# Designing a Minibinder for an Alanine-Rich Helix and Its Neighbouring Proline

A single proline stands out on this target surface. It sits in a loop just past the end of a helix whose exposed face is mostly alanine, so it offers a rigid, greasy bump beside a shallow, nearly featureless strip. Charged and polar residues surround both. The target is a DUF1572 domain-containing protein from Bacteroidota, and the binder is a small protein of 76 residues. Every structure here is modelled, and whether a substitution strengthens, weakens or leaves binding alone is likewise judged by computation, not by experiment.

Target sequence: MDPAYHREFKAQAIFRMEEKRTHIAKCLHQLDETELWWRPNASSNSVGNLLLHLAGNIGQYILSSLANQPDTRQRAAEFAATDGFRKAEAWELLDTTISQACAAIAACPAGEMLRVRKVQGFEFSGLGVVLHVVEHLSYHTGQIAYLVKWRQDQPLGLYDDFDLNTLNEPD

Starting binder sequence: MEKLYPGRNGMEYSEEEIEDVLDYYVKRFKEEIKELKKSGDADKWIKKQFDINYGISKEDMKDVLKMFRERVKKLD

Predicted structure:
């Protein structure tokens, strides 16, 4: 793997992981504690379920398969949960997991980025594992943001420090 | 020849990879590290992170601590 691509890939992956950590933190700041386990209907998950699910996915894919730590995930419990975590506890679990994953990405040698392993019964290169986690984190962050806005009816402020109407300028 | 840092489960890290991890921790936990520096606990904290996640040997942690302290000196 070209060292420049390896360095850039790690930097971009960490950037996206941290961006979504910040977005989820802003979502949870708006979410009332009483709404953590609320479900829109029987077929849909709560914000609490999604937080546990994200921590489990990141742990299995990054910490276990990329960083070679033991896989202790209990996936079914993530979706079965209806209580048992306060908002701060669920957040600390996810926040800690994201930080450990970012460090593991930073530590990942080029050979491990290219090596194919089995994860959750699927075959992935290290690059594939990282891309999956970044994509999956963004996907569920979107669900969390939508649920929180639906229940709290308040703007989230995800990009308050930026002007998103800014156009690209010619090079 | 670049020194390699053996970790758990057959992992081997370069100096650059150790530095990338340290750069991440110092950026992400800047305020926590500043507070730990006041109580003299910053070295203990980074040792714990590397022991839990990477299994770096006690001898090799001397190098990691040197690189860490260089970064911590640049905070504020």
């Amino acid at each position: 793997m070209d060292p420049a691509y390896h360095r850039e890939f790690k930097a971009q992956a960490i950037f996206r992981m941290e961006e979504k950590r910040t977005h989820i933190a802003k979502c949870l700041h708006q979410l009332d504690e009483t709404e953590l386990w609320w479900r829109p209907n029987a077929s849909s998950n709560s914000v609490g379920n999604l937080l546990l699910h994200l921590a489990g996915n990141i742990g299995q894919y990054i910490l276990s398969s990329l960083a070679n730590q033991p896989d202790t995930r209990q996936r079914a419990a993530e979706f079965a949960a209806t209580d048992g975590f306060r908002k701060a506890e669920a957040w600390e679990l996810l926040d800690t997991t994201i930080s450990q994953a970012c460090a593991a990405i930073a530590a990942c040698p080029a050979g491990e980025m290219l090596r194919v392993r089995k994860v959750q019964g699927f075959e992935f290169s290290g690059l594939g594992v990282v891309l999956h986690v970044v994509e999956h984190l963004s996907y569920h962050t979107g669900q969390i943001a939508y649920l929180v806005k639906w229940r709290q009816d308040q703007p989230l402020g995800l990009y308050d420090d930026f002007d998103l109407n800014t156009l690209n300028e010619p090079d | 020849m670049e020194k390699l840092y053996p970790g758990r489960n057959g992992m081997e890290y370069s100096e650059e990879e150790i530095e990338d991890v340290l750069d991440y921790y110092v950026k992400r936990f800047k305020e926590e590290i500043k507070e730990l520096k006041k109580s003299g606990d910053a070295d203990k904290w980074i040792k714990k992170q590397f022991d839990i996640n990477y299994g770096i040997s006690k001898e090799d942690m001397k190098d990691v601590l040197k690189m860490f302290r260089e970064r911590v000196k640049k905070l504020d």

The proline is target Pro109, and the alanine strip includes target Ala103, Ala104, Ala106 and Ala107. In the starting model, helix 1 of the binder lies along this strip. Binder Tyr24 reaches target Ile14, Ser99, Cys102 and Ala103 and hydrogen-bonds to target Glu18, while binder Arg28 pairs with target Asp95. Binder Met11, on strand 2, rests against target Pro109 and Glu112.

Each round tests one or more substitutions on the baseline, the best-ranked design at that point. A design that ranks higher becomes the new baseline; otherwise the baseline stays.

## Round 1: Arg8 to Tyr, Glu17 to Asp, Tyr54 to Phe

These three substitutions touch strand 1, helix 1 and helix 2 of the binder. Together they raise predicted affinity by a large margin, and all three are carried forward. Asp17 keeps the contacts Glu17 had with target Ala107 and Pro109. Tyr54 used its side chain to hydrogen-bond to the backbone of target Ala103; Phe54 gives that up but lies against Ala103, Ala104 and Ala107. A purely greasy ring probably suits this alanine surface. Residue 8 has no steady target contact before or after, and the round cannot divide the credit.

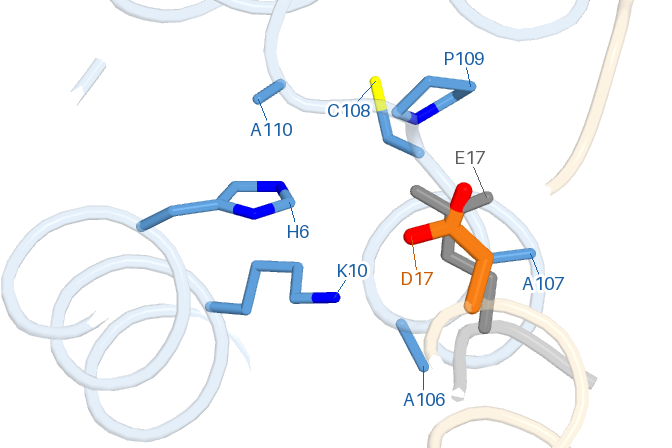
Close-up of Glu17 to Asp, with the old side chain in gray, the new one in orange and target residues, including Lys10, Ala107 and Pro109, in blue. Throughout, dashed lines are the polar contacts of just the one model drawn; the text counts only contacts that most of the models share.

## Round 2: Lys30 to Arg, Ile52 to Ser

One substitution is on helix 1, the other on helix 2. The pair is predicted to be harmless, with no real change, and the baseline stays. Residue 30 makes no steady target contact as Lys or as Arg, and its positive charge is kept. Ile52 only grazes target Gln69 and Gln100, and Ser52 still grazes Gln69. With so little contact at stake, a neutral result is unsurprising.

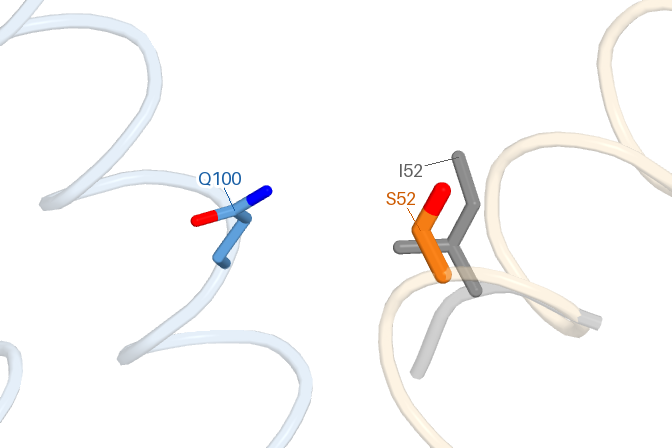
Close-up of Ile52 to Ser beside target Gln100.

## Round 3: Glu12 to Asp, Tyr13 to Leu

Both substitutions fall on strand 2. The modelled interface deteriorates, and the baseline is kept. Residue 12 has only a marginal contact with target Pro109 in either form. Tyr13 lies against target Ala107 and Pro109, whereas Leu13 keeps just a light touch on Ala107. Nearby, Met11 loses its contacts with Pro109 and Glu112. The likeliest reason is that leucine lacks the broad aromatic ring that covers the proline, though the two substitutions are not separated.

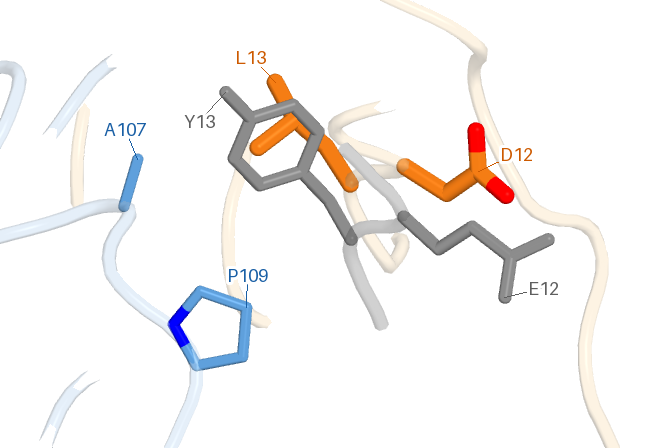
Close-up of Tyr13 to Leu and Glu12 to Asp, with target Ala107 and Pro109.

## Round 4: Asn9 to Leu, Met11 to Asn, Val21 to Met

This round alters a loop, strand 2 and helix 1 together. Predicted affinity falls sharply, so none of the three is adopted. In the baseline, the Asn9 side chain hydrogen-bonds to the backbone of target Asn68, Met11 covers target Asn68, Pro109 and Glu112, and Val21 sits on target Ala103, Ala106 and Ala107. The model cannot place the variant reliably, so its new contacts cannot be read. Replacing greasy Met11 with polar asparagine may contribute, but the round does not isolate it.

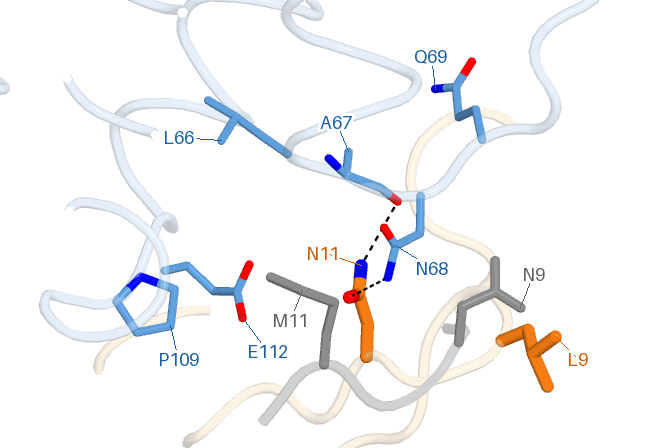
Close-up of Met11 to Asn and Asn9 to Leu, with target Ala67, Asn68, Pro109 and Glu112.

## Round 5: Asp17 to Val, Ile52 to Leu

Here helix 1 and helix 2 each change once. The variant is less likely to bind, by the model, and the baseline remains. Val17 still meets target Ala107 but loses Pro109, and Leu52 loses the faint contacts Ile52 had with target Gln69 and Gln100. Val21 also lets go of Ala103. One plausible factor is the loss of a negative charge at position 17, near target Lys10.

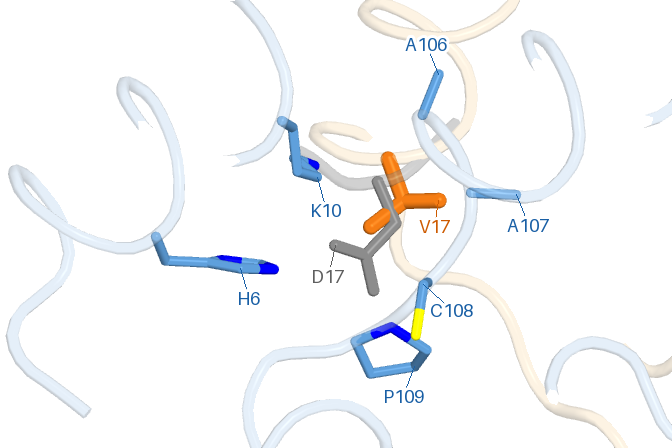
Close-up of Asp17 to Val, with target Lys10, Ala107 and Pro109 among the residues drawn.

## Round 6: Tyr25 to His, Phe54 to Arg

Both positions face the alanine strip, one from each binder helix. The pair is predicted to be strongly harmful and is set aside. Tyr25 rests on target Ala103; His25 only skims it. Arg54 hydrogen-bonds through its side chain to the backbone of Ala103 and still touches Ala103 and Ala107, but Ala104 is lost. Asp17 gains a salt bridge with target Lys10, yet the prediction remains poor. Probably a charged side chain is a weak substitute for a greasy ring here, although His25 may share the blame.

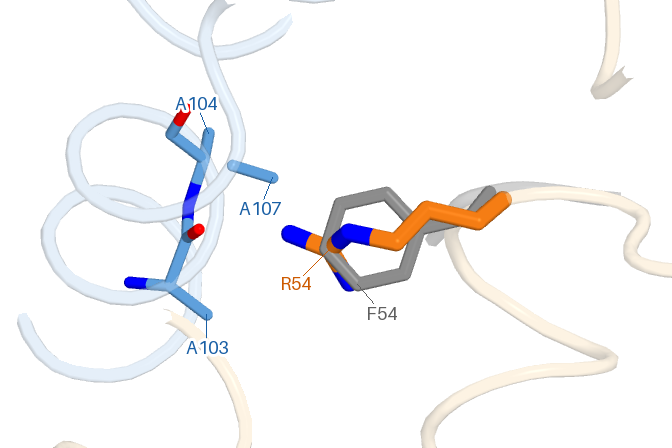
Close-up of Phe54 to Arg, with target Ala103, Ala104 and Ala107.

## Round 7: Phe29 to Leu

This single substitution is on helix 1. Predicted affinity is essentially unchanged, and the baseline stays. Phe29 lies against target Ser99, and Leu29 has no steady target contact. Meanwhile binder Asn53 gains a hydrogen bond to target Gln100. The Ser99 contact appears to be worth little, perhaps because a small polar residue gives a greasy ring little to hold.

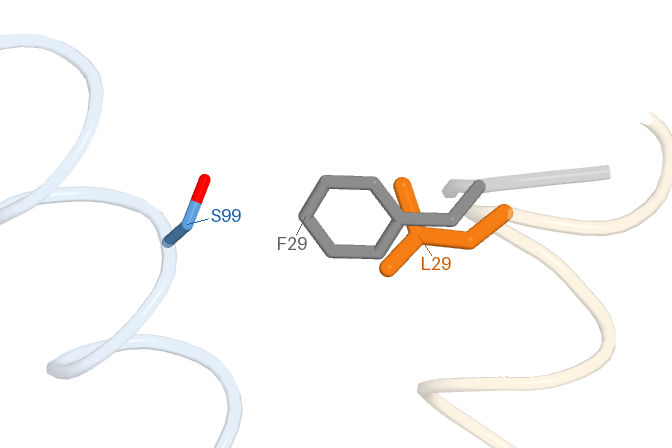
Close-up of Phe29 to Leu beside target Ser99.

## Round 8: Arg28 to Trp

Arg28, also on helix 1, is replaced alone. Predicted affinity is lower, and arginine is retained. Arg28 forms salt bridges with target Glu18 and Asp95, despite lying close to the like charge of target Arg21. Trp28 instead packs against target Ile14, Phe15 and Glu18. New greasy contact evidently does not make up for the lost positive charge beside two acidic residues.

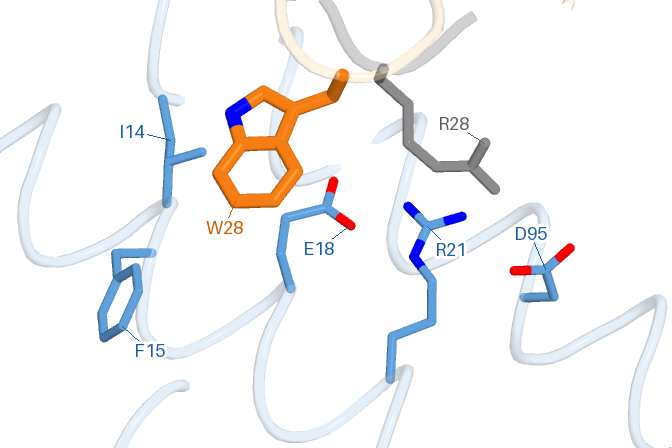
Close-up of Arg28 to Trp, with target Ile14, Phe15, Glu18, Arg21 and Asp95.

## Round 9: Val21 to Leu, Phe54 to Lys

Both residues lie over the alanine strip. The modelled interface deteriorates badly, and the baseline is unchanged. Val21 contacts target Ala103, Ala106 and Ala107, and Phe54 contacts Ala103, Ala104 and Ala107. The variant has no dependable modelled placement, so its contacts cannot be compared. Putting a charged lysine where an aromatic ring met alanine is a reasonable suspect, but Leu21 cannot be cleared.

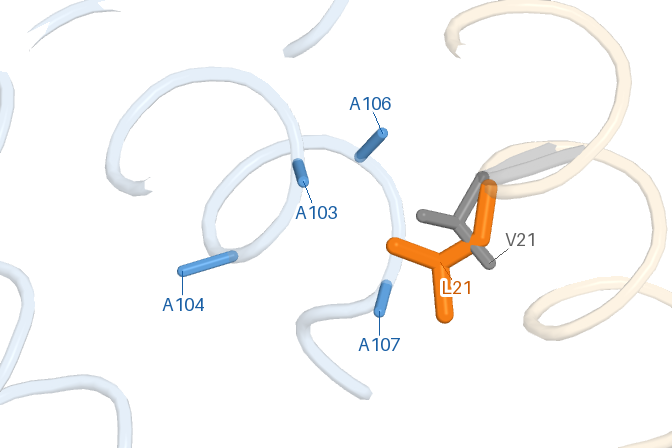
Close-up of Val21 to Leu, laid onto the earlier design's pose, with target Ala103, Ala104, Ala106 and Ala107.

## Round 10: Met11 to Asp

Strand 2 changes at one position only. The substitution is predicted to be very harmful, and methionine stays. Met11 spans target Asn68, Pro109 and Glu112. Asp11 hydrogen-bonds to Asn68 but loses Pro109 and brings a negative charge near that of Glu112. Repulsion, together with the lost greasy contact, is the probable cause, and here no second substitution confuses the picture.

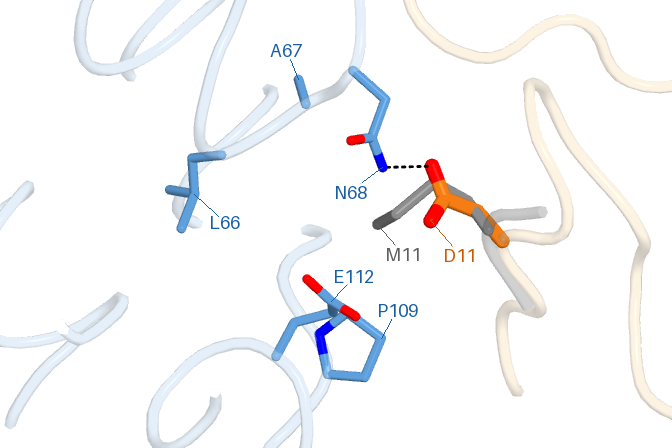
Close-up of Met11 to Asp, with target Ala67, Asn68, Pro109 and Glu112.

## Round 11: Phe50 to Leu

This helix 2 residue is substituted alone. By the model, the variant is more likely to bind, and Leu50 joins the baseline. Neither Phe50 nor Leu50 steadily touches the target. Elsewhere, the Tyr8 backbone gains a hydrogen bond to target Asn68 and Asn53 gains one to target Gln100, while Asp20 loses its salt bridge with target Arg7. The contacts do not show how residue 50 would cause these shifts, so the improvement remains unexplained.

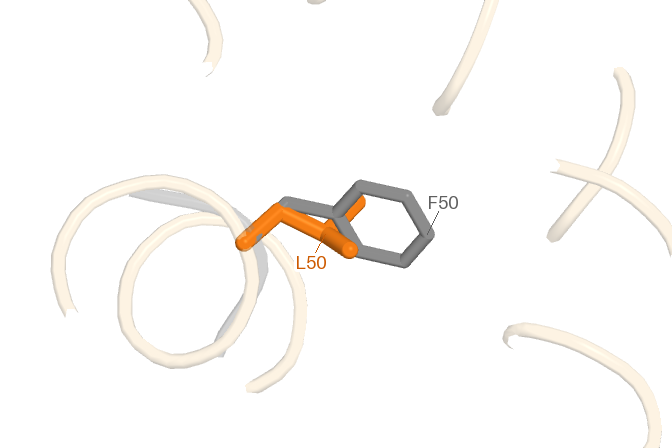
Close-up of Phe50 to Leu, with no target residue close enough to be drawn.

## Round 12: Asp17 to His, Asn53 to Ser

Helix 1 and helix 2 change together. Predicted affinity falls, and neither substitution is kept. His17 preserves the contacts with target Ala107 and Pro109. Asn53 hydrogen-bonds through its backbone to target Gln69 and also hydrogen-bonds to and packs against target Gln100; Ser53 keeps only the Gln69 bond. The shorter serine probably gives up useful polar contact, though the loss of negative charge at position 17 could matter too.

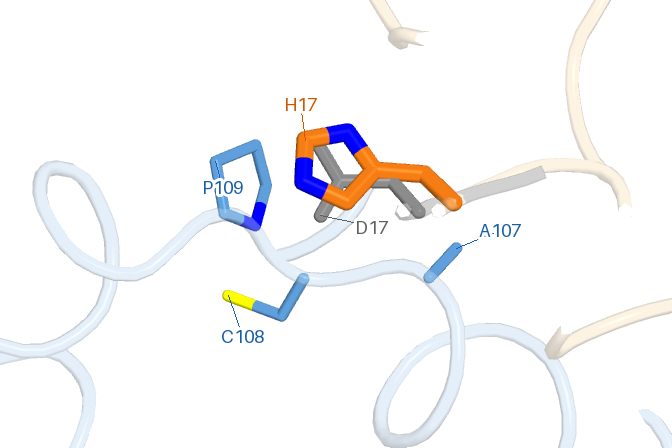
Close-up of Asp17 to His, with target Ala107, Cys108 and Pro109.

## Round 13: Val21 to Ala, Ile46 to Ala

Two greasy residues are trimmed, one on each helix. The modelled interface improves, and both alanines enter the baseline. Val21 rests on target Ala103 and Ala107, while Ala21 only lightly touches Ala103, Ala106 and Ala107. Residue 46 has no steady target contact in either form. Met11 now reaches target Ala67, and Asp20 reaches Ala106. A smaller side chain at position 21 may let the binder settle better on the strip, but Ala46 could also contribute.

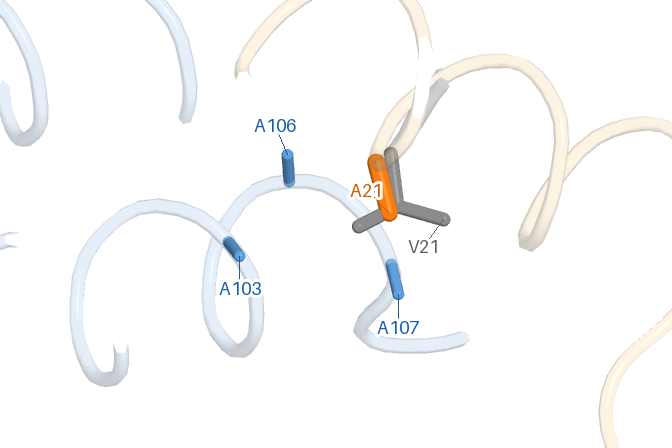
Close-up of Val21 to Ala, with target Ala103, Ala106 and Ala107.

## Round 14: Asn9 to Leu, Arg28 to Gln, Phe54 to Met

The loop and both helices are altered. Predicted affinity drops steeply, and the baseline holds. Leu9 keeps the backbone hydrogen bond to target Asn68. Gln28 loses the salt bridge with target Asp95, leaving slight contacts with Glu18, Arg21 and Ser99. Met54 retains only a faint touch on target Ala107, where Phe54 covered Ala103, Ala104 and Ala107. Lost charge and lost aromatic contact both fit the result, and their shares are unknown.

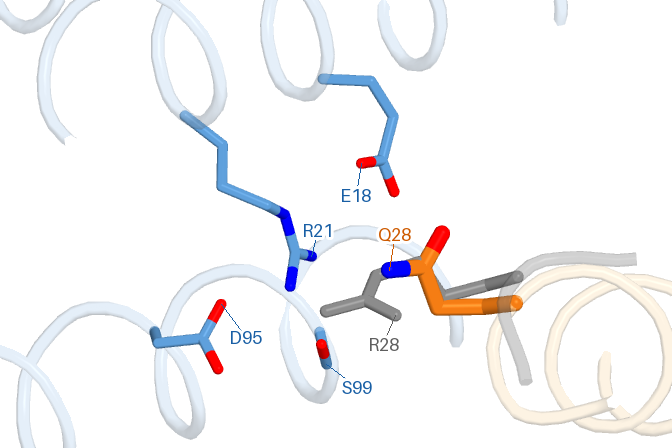
Close-up of Arg28 to Gln, with target Glu18, Arg21, Asp95 and Ser99.

## Round 15: Tyr8 to Arg, Ile52 to Val

Strand 1 and helix 2 each receive one substitution. The variant's predicted affinity is lower, so Tyr8 and Ile52 remain. Arg8 still packs against target Asn68 and Gln69 and even adds a backbone hydrogen bond to Asn68. Val52 keeps the same marginal contacts with Gln69 and Gln100. Met11 loses target Ala67, but the contacts give no clear reason for the decline.

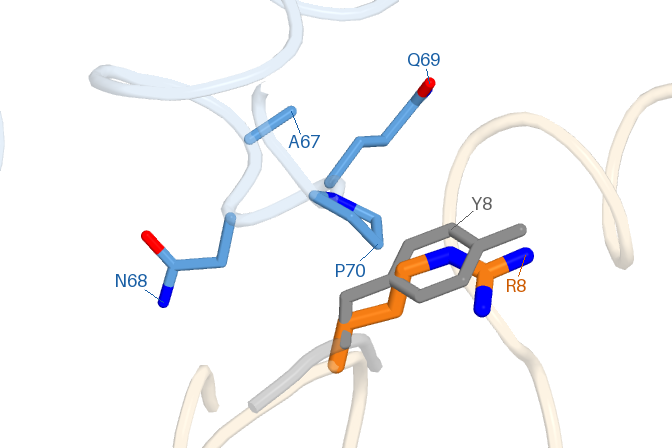
Close-up of Tyr8 to Arg, with target Ala67, Asn68, Gln69 and Pro70.

## The final design

The best-ranked design is the baseline from Round 13. It carries Tyr8, Asp17, Ala21, Ala46, Leu50 and Phe54, and its predicted affinity is far higher than that of the starting design.

Final binder sequence: MEKLYPGYNGMEYSEEDIEDALDYYVKRFKEEIKELKKSGDADKWAKKQLDINFGISKEDMKDVLKMFRERVKKLD

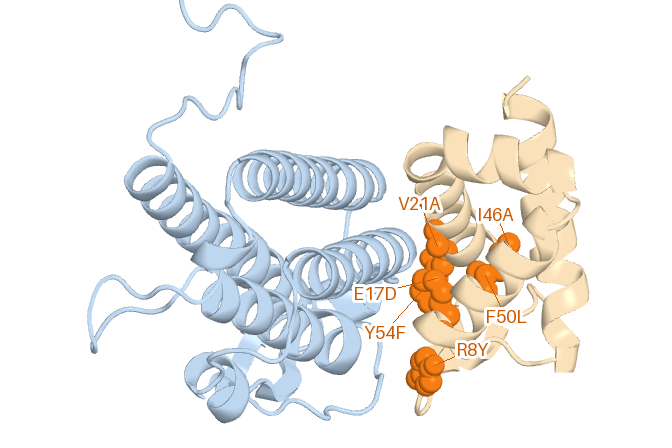
The whole final complex, with the target in pale blue, the binder in pale orange and the side chains that differ from the start as orange spheres.

## What this target wants from a binder

Over the alanine strip, the predictions favor an aromatic, uncharged residue at position 54: Arg, Lys and Met all accompany large declines, though always with other substitutions. At position 21 they favor something small, since Ala appears in an improved design while Met and Leu appear in much poorer ones, again never alone. Tyr13 and Tyr25 also look worth keeping, on thinner evidence.

Around target Pro109, position 11 needs a greasy side chain. Asp there is clearly unfavorable by itself, and Asn fares badly in company. Position 17 seems to prefer an acidic residue, as Val and His both accompany declines.

Beside target Glu18 and Asp95, position 28 calls for a positive charge: Trp alone lowers the prediction, and Gln is part of a much poorer variant. Near target Gln69 and Gln100, Asn53 offers useful polar contacts, while position 52 matters less clearly.

What the predictions advise against is charge on the alanine strip, negative charge near target Glu112, and greasy replacements for Arg28. They also carry a caution: Phe50 to Leu helps without touching the target, so contacts alone do not account for every gain.